Redesigning a nanobody against an acyl-CoA thioester hydrolase, swap by swap

The target is an acyl-CoA thioester hydrolase from unclassified Desulfobulbaceae, and the sequence shown may be one domain of it. Enzymes of this family cut the thioester bond that joins an acyl group to coenzyme A. Every structure and every binding outcome described here was predicted in silico; none was measured.

Target sequence: MRTLYVDTDRSQVVYHANYLRYFEFGRAELMRAAAYPYKKIEESGYIYPIIKTELNYYSPLFYDDLMYIHTRPARIEMVKLQFDYLITRADSGEICCTGFTKHCAVNGKHIPVEIDEQTVNLWNEFPRS

The binder is a nanobody of 120 residues, numbered sequentially along the chain shown.

Starting nanobody: QVQLQESGGGLVQPGGSLRLSCAASGSIEKYDLLGWYRQAPGKQREQVATINSRGRTNYADSVKGRFTISRDNAKNTVYLQMNSLKPEDTAVYYCNAAGMPEDGKASSSWGQGTQVTVSS

Predicted structure:
């Protein structure tokens, strides 16, 4: 993923909140590659709002930098799941950001429910570190 | 964090081939990104090729179709097959492993580098 001018502040450094957008891109592409994009999850009646996130900043990203967004399925529980993230600068290999997002499964009325069966099956099939 | 050691560099004529190896002191499976970078005299270090934990590869435009990155998790080794070498490929080649191998802590390990010289 390449940064845009709009992602940066006046110092041409990526504004810290935009890393959450990069995390979203990473998990959306992970689920799409597993043939279970968020559109299908929502059509199945499940919504996965974030309930907690963590960001750790290392080397900055600048305007027009190419980044790699590494997204891993992490802990899964009855009603909660987590994604872990690592962002590297493609040209140098430097680590720019790490973090996680924790999500709760809810229905269309935003009431917590058990994680949908297909998501559980995918977590069991994802390559593990 | 793992220790990385490159080997397989040397002097080669234009059009020749070399295979670089990067031996790791431990498991490479838990790293999110493995890669080869190079630095020519007077230039900044640049990406050559990367391979992620899912097997997805990325190549610099200058090496696409000539170089192939691969990994052998059982041997904890990353390879760079370099074909159709050009004088522009002359550089020190570095291996890198980046990820969160323990406790979610970010780790980036670099090898010492191996010299590749392409000269008639």

In its modelled pose, the starting design lies mainly against strands of the target. From CDR1, the binder's Asp32 forms a salt bridge with target Arg72 and packs against His70, Arg72 and Leu86, while Leu33 sits on His70. The framework contributes too: Tyr37 rests on Ser92 and Gly93, the Arg45 side chain hydrogen-bonds to the backbone of Ser92, and Gln47 hydrogen-bonds to Tyr68, pairs backbone to backbone with Asp91, and packs on Tyr68, Ala90 and Asp91. Asn58 in CDR2 also covers Tyr68. In CDR3, Met100 lies over Arg72, Asp84, Tyr85 and Thr98, Ala106 fills in against Tyr58 and Ile95, and Ser108 touches Ile95. This design is the first template, and a swap is carried forward only if the prediction improves.

1. Note on p.Asp32Thr: predicted binding goes down, and by a large margin, so the template stays as it was. In the template, Asp32 pairs with target Arg72 and packs on His70, Arg72 and Leu86. With Thr32 the model no longer settles on a reliable pose, so the new contacts can't be read. A likely reason is charge: threonine is neutral and cannot replace the salt bridge to Arg72.

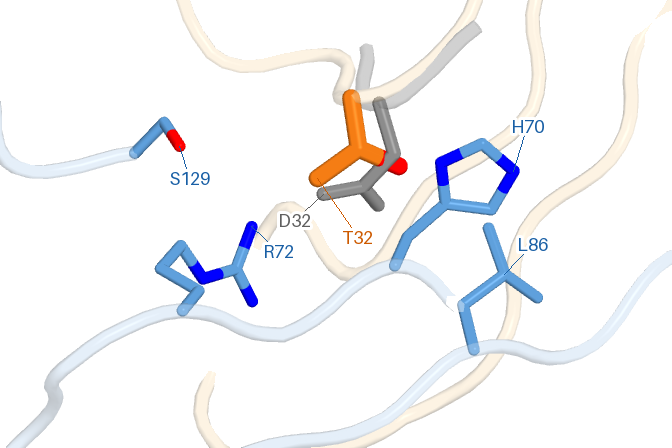
Close-up of p.Asp32Thr with target residues His70, Arg72, Leu86 and Ser129 in blue, the old side chain in gray and the new one in orange. Dashes in these pictures mark polar contacts in a single prediction; the text goes by what most predictions agree on, which may be fewer bonds.

2. Under the p.Leu33Tyr variant, interaction with the target is predicted to be strongly disfavoured, and the template is kept. Leu33 is a CDR1 residue that packs on target His70. The model gives no trustworthy placement for Tyr33, so its partners are unknown. Tyrosine is much bulkier than leucine, and the space beside His70 may not accommodate it.

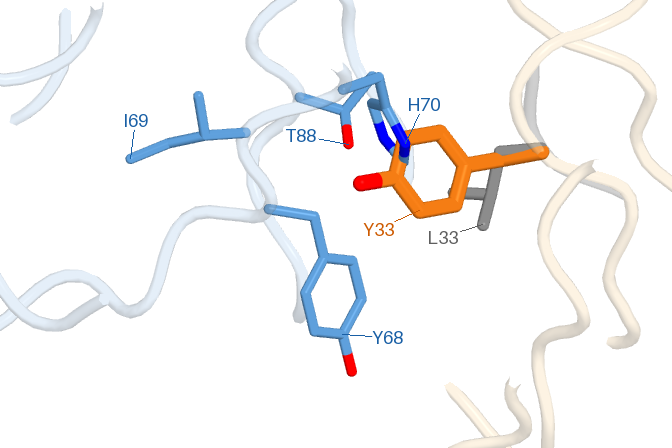
Close-up of p.Leu33Tyr, laid onto the earlier design's pose, with target residues Tyr68, Ile69, His70 and Thr88.

3. What is modelled in this case is p.Asn58Ser/p.Ala106Pro, and the pair appears to impair predicted binding to the target, so neither swap is kept. Asn58, in CDR2, packs on target Tyr68; Ala106, in CDR3, packs on Tyr58 and Ile95. The pose of the double variant is too uncertain to show what replaces those contacts. Serine is smaller than asparagine and may cover Tyr68 less well, but this design alone cannot say which swap does the harm.

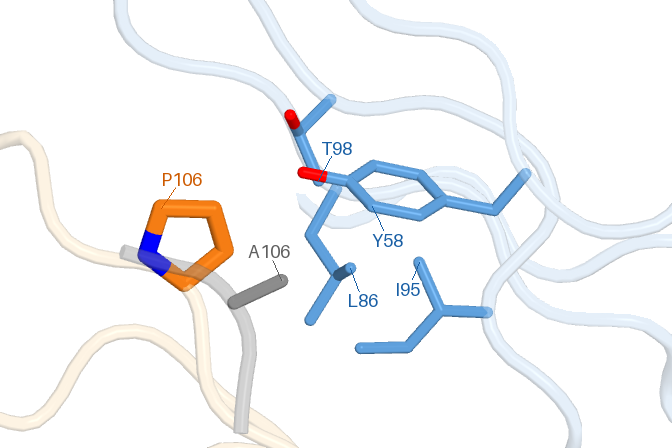
Close-up of p.Ala106Pro from the double variant, with target residues Tyr58, Leu86, Ile95 and Thr98.

4. The p.Thr50Leu/p.Gly99Glu variant is predicted to show much weaker binding than the template, which therefore stands. Both positions are marginal in the template: Thr50 of CDR2 only grazes target Tyr68, and Gly99 of CDR3 only grazes Leu86. The model finds no dependable pose for the pair. Glu99 would bring a charge close to greasy Leu86, a plausible source of trouble, though the two swaps are not separated.

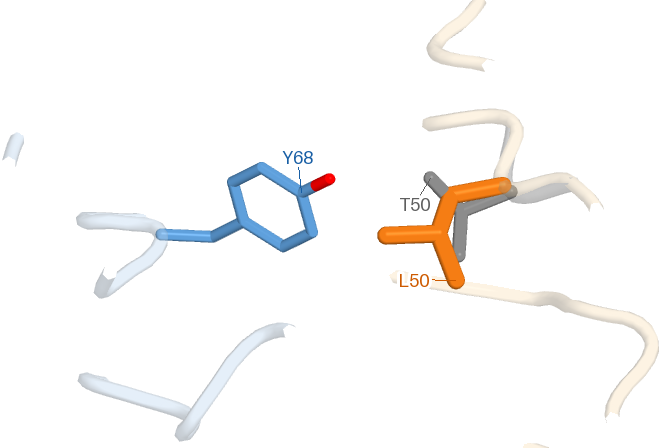
Close-up of p.Thr50Leu, laid onto the earlier design's pose, with target residue Tyr68.

5. Note on p.Lys30Arg/p.Ala98Gly: predicted binding goes down sharply, and neither swap is carried forward. Lys30 in CDR1 lightly touches target Arg72 and Ser129, while Ala98 in CDR3 lightly touches Leu86, Thr88 and Ile95. Again the predicted pose is unreliable. Arginine keeps the positive charge of lysine, and glycine removes only a small side chain, so these slight contacts do not explain so large a drop, nor show which swap causes it.

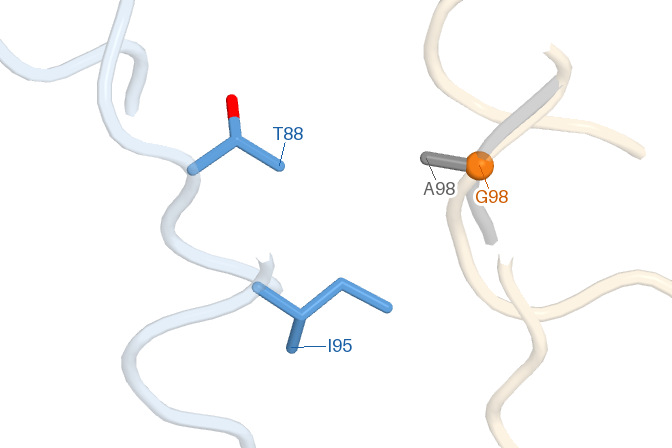
Close-up of p.Ala98Gly, laid onto the earlier design's pose, with target residues Thr88 and Ile95.

6. Under the p.Ala106Pro variant, interaction with the target is predicted to be favoured, and Pro106 joins the template. Ala106 packs on target Tyr58 and Ile95; Pro106 keeps both and adds Thr98. Elsewhere, the backbone of Lys30 gains a hydrogen bond to Arg72, while Met100 gives up its packing on Arg72. Proline's larger nonpolar surface probably suits this patch better. Since the swap helps by itself, Asn58Ser becomes the likelier culprit in the pair tried in design 3.

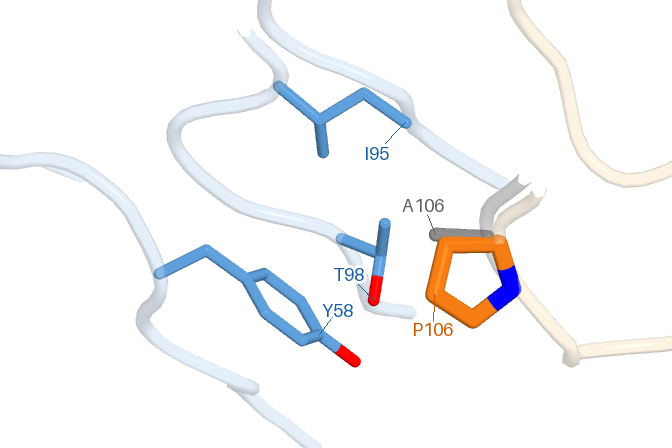
Close-up of p.Ala106Pro with target residues Tyr58, Ile95 and Thr98.

7. What is modelled in this case is p.Tyr31Glu, and it appears to impair predicted binding to the target severely, so Tyr31 stays. This CDR1 residue makes only slight contact with target Arg72. An acid near an arginine might look attractive on paper, yet the model cannot place the variant with confidence. The swap also removes an aromatic ring, but the template's contacts do not explain why that should cost so much.

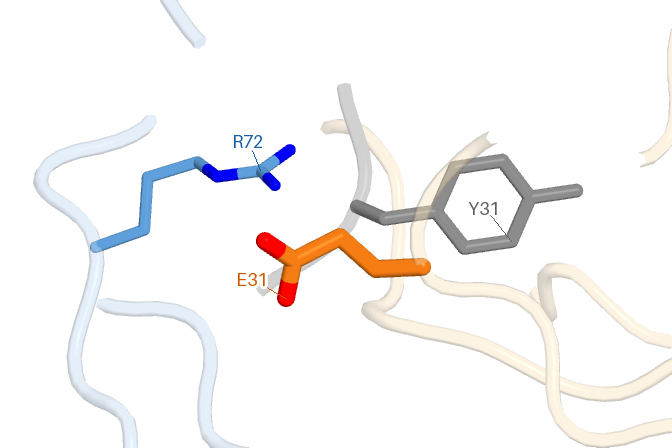
Close-up of p.Tyr31Glu with target residue Arg72.

8. The p.Asp32Thr variant, now built on the template with Pro106, is predicted to show far weaker binding than that template, which is unchanged. Here Asp32 holds its salt bridge with target Arg72 and packs on His70 and Leu86. With Thr32, the interface once more has no pose worth reading. The loss of negative charge opposite Arg72 remains the simplest explanation, and the change at position 106 does not make up for it.

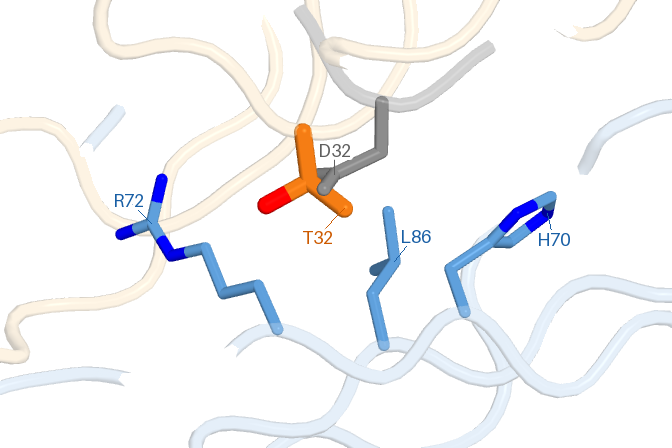
Close-up of p.Asp32Thr in the Pro106 background, with target residues His70, Arg72 and Leu86.

9. Note on p.Met100Leu/p.Pro106Ala: predicted binding goes down, so Met100 and Pro106 both stay. Leu100 keeps the backbone hydrogen bond to target Arg72 and the packing on Thr98, but loses Met100's contacts with Asp84 and Tyr85. Ala106 still packs on Tyr58 and Ile95 but no longer on Thr98. Less side-chain coverage at both places fits the result. Returning position 106 to alanine undoes a swap that helped alone, so leucine's own share of the loss is unclear.

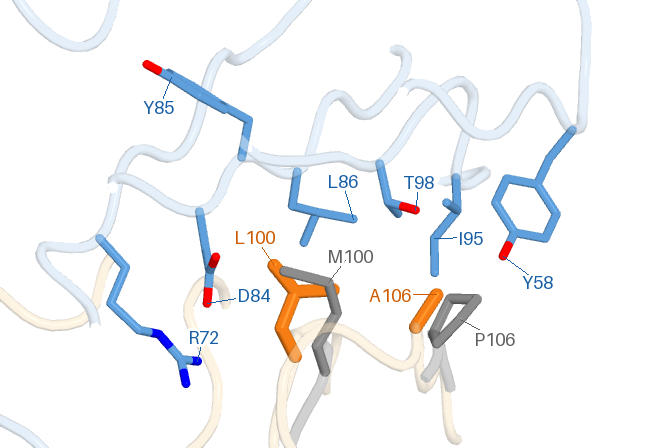
Close-up of p.Met100Leu/p.Pro106Ala with target residues Tyr58, Arg72, Asp84, Tyr85, Leu86, Ile95 and Thr98.

10. Under the p.Met100Arg/p.Ser107Tyr variant, interaction with the target is predicted to be strongly disfavoured, and the template holds. Met100 gives a backbone hydrogen bond to target Arg72 and packs on Asp84, Tyr85 and Thr98; Ser107 has only a glancing contact with Ile95. No confident arrangement emerges for the double variant. Arg100 would put a second positive charge near Arg72, which could be repulsive, but the pair leaves the blame unassigned.

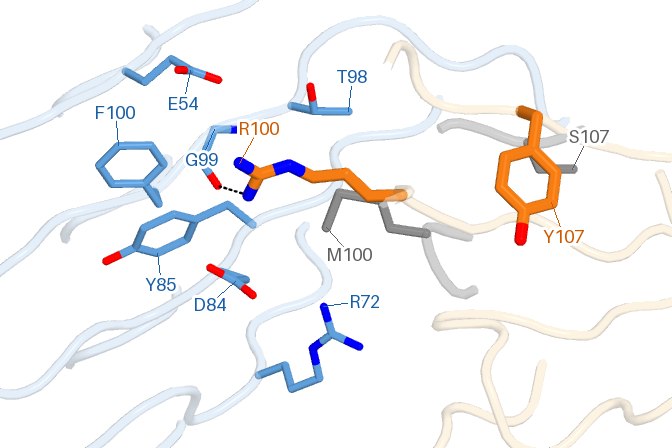
Close-up of p.Met100Arg/p.Ser107Tyr with target residues Glu54, Arg72, Asp84, Tyr85, Thr98, Gly99 and Phe100.

11. What is modelled in this case is p.Leu33Gln/p.Gly104Arg, and it appears to enhance predicted binding to the target, so both swaps enter the template. Leu33 only packs on target His70, whereas Gln33 packs on His70 and Thr88 and hydrogen-bonds to both. Gly104 has no steady partner; Arg104 packs on Asp84 and Phe100. Ala98 also gains packing on Ile95. A polar side chain plausibly suits His70 and Thr88, but the gain belongs to the pair, not to either swap alone.

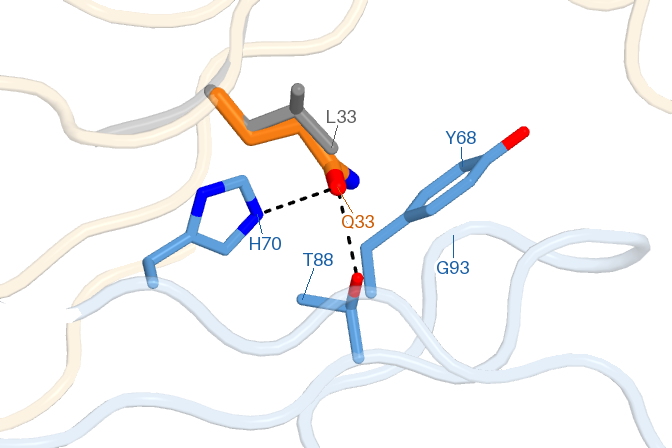
Close-up of p.Leu33Gln with target residues Tyr68, His70, Thr88 and Gly93.

12. The p.Asp32Ser variant is predicted to show far weaker binding than the template, and Asp32 is retained. In the template, Asp32 makes a backbone hydrogen bond to target His70, packs on His70 and Leu86, and bridges to Arg72. Ser32 still hydrogen-bonds to His70, but the salt bridge and the packing are gone, and the whole pose shifts. Gln33 trades its hydrogen bonds to His70 and Thr88 for packing on Tyr68, and Lys30 loses its backbone bond to Arg72. New contacts from Arg45 to the Ser92 backbone and from Met100 to His70 do not compensate. Like threonine, serine has no charge to offer Arg72.

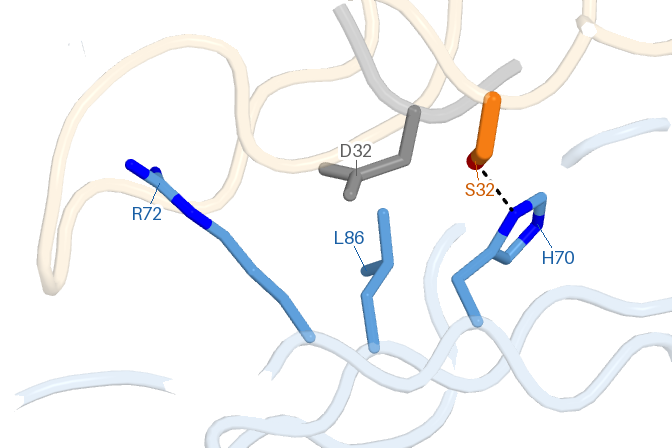
Close-up of p.Asp32Ser with target residues His70, Arg72 and Leu86.

13. Note on p.Ser107Tyr: predicted binding stays put, and without a gain the swap is not carried forward. Ser107 barely reaches target Ile95, and Tyr107 does no more. The larger aromatic ring apparently finds no extra surface to cover. This neutral result also shifts suspicion for the collapse of design 10 towards Met100Arg, with the caution that the two templates differ.

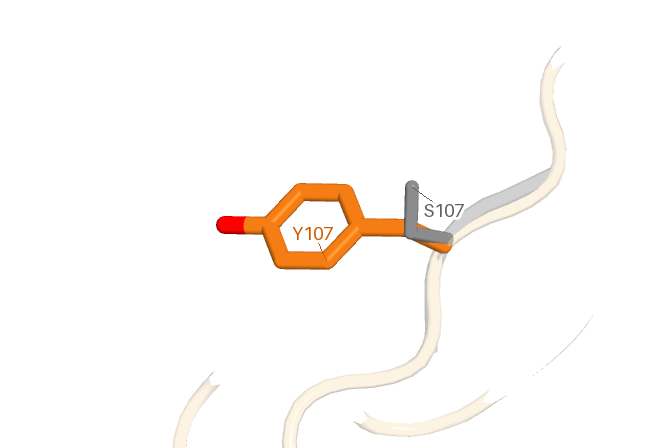
Close-up of p.Ser107Tyr, where no target residue is close enough to be drawn.

14. Under the p.Ala98Gln variant, interaction with the target is predicted to be disfavoured, so Ala98 stays. Ala98 packs on target Ile95. Gln98 leaves that contact, hydrogen-bonds to His70 and Thr88, and packs on Thr88. Those are the partners of the binder's own Gln33, which loses both hydrogen bonds and moves onto Tyr68, while Asp32 loses its packing on Leu86. Tyr37 gains a hydrogen bond to the backbone of Ala90, and Met100 gains packing on Asp84, but the balance is still negative. The new polar group seems to compete with Gln33 rather than add to it.

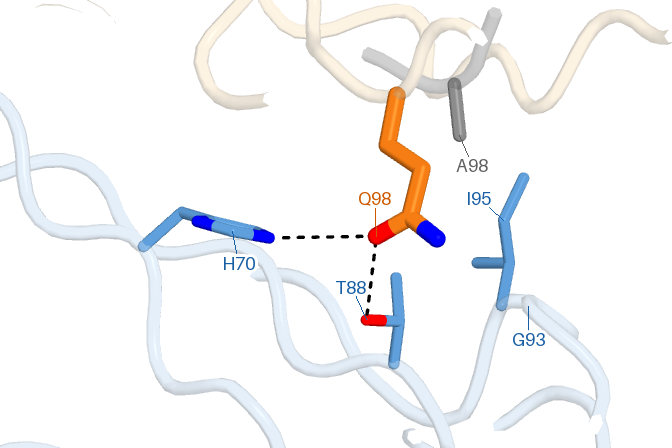
Close-up of p.Ala98Gln with target residues His70, Thr88, Gly93 and Ile95.

15. What is modelled in this case is p.Gln33Pro, and it appears to impair predicted binding to the target badly, so Gln33 remains. Gln33 hydrogen-bonds to target His70 and Thr88 and packs on both. For Pro33, the model commits to no pose. Proline's side chain cannot form hydrogen bonds, so those two polar partners would probably go unanswered.

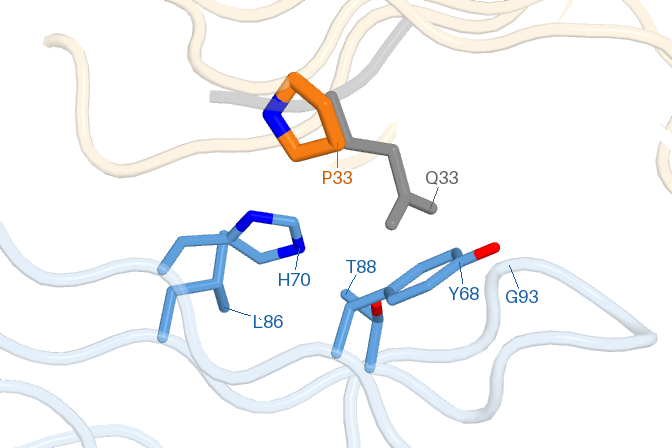
Close-up of p.Gln33Pro with target residues Tyr68, His70, Leu86, Thr88 and Gly93.

16. The p.Pro101Gly variant is predicted to show stronger binding than the template, and Gly101 is adopted. Pro101 has no steady contact with the target, and Gly101 only brushes Arg72. The visible gains are at its neighbours: Met100 now packs on Asp84 and Tyr85, and Arg104 forms a salt bridge with Glu54. Glycine is more flexible than proline, which may let CDR3 settle more closely on the target.

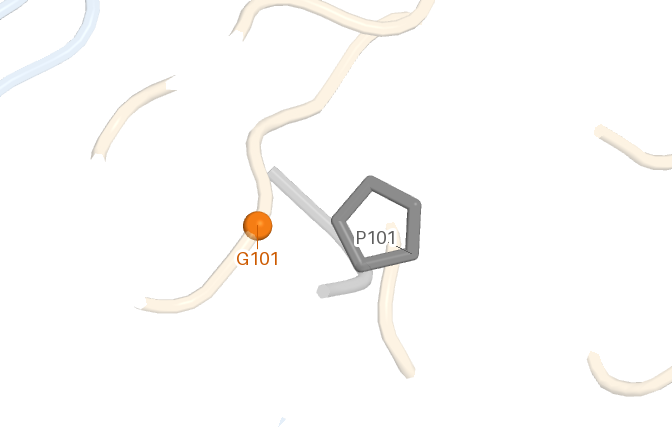
Close-up of p.Pro101Gly, with the old binder laid onto the new pose and no target residue close enough to be drawn.

The best design overall is this last one, which carries p.Leu33Gln/p.Pro101Gly/p.Gly104Arg/p.Ala106Pro. It is predicted to bind far better than the starting nanobody, and its modelled interface is confident.

Best nanobody: QVQLQESGGGLVQPGGSLRLSCAASGSIEKYDQLGWYRQAPGKQREQVATINSRGRTNYADSVKGRFTISRDNAKNTVYLQMNSLKPEDTAVYYCNAAGMGEDRKPSSSWGQGTQVTVSS

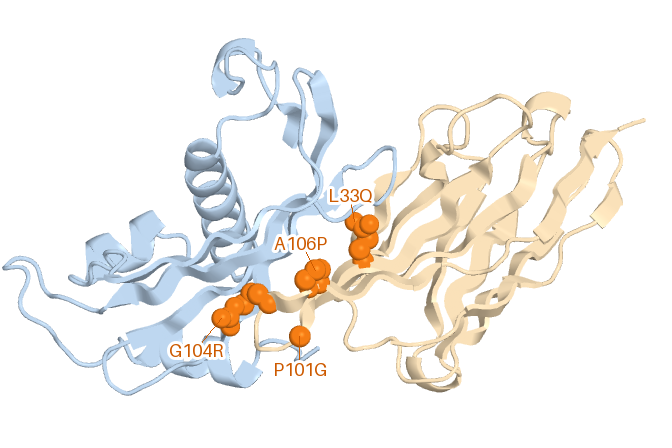
The whole complex, with the target in pale blue, the binder in pale orange, and the side chains that differ from the start as orange spheres.

What does this target want from a binder? The predictions favor, above all, an acid at position 32, facing target Arg72. Neutral threonine and serine both fare far worse there, even when serine keeps a hydrogen bond to His70. Next door, position 33 favors a medium-sized polar side chain that can reach His70 and Thr88. Glutamine does this, though it arrived together with Arg104; tyrosine and proline are both strongly disfavoured. Tyr31 is also best left alone, for reasons the contacts do not reveal.

In CDR3, position 100 favors a long, uncharged, nonpolar side chain over Arg72, Asp84, Tyr85, Leu86 and Thr98. Methionine fills that role, while leucine and arginine were tried only in losing pairs. Position 106 favors proline against Tyr58 and Ile95. Position 98 favors a small residue: glutamine there disturbs Gln33, and glycine has been seen only alongside another swap. Arginine at 104 gives Glu54 a charged partner, and glycine at 101 seems to help the loop reach it.

Around this core, Gln47 and Asn58 cover Tyr68. Gln47 was never varied, and serine at 58 looks unhelpful, though it was tried only in a pair. The predictions advise against removing the charge at 32, adding bulk at 33, or placing new polar groups where they compete with contacts already made. Extra size at 107 appears to gain nothing.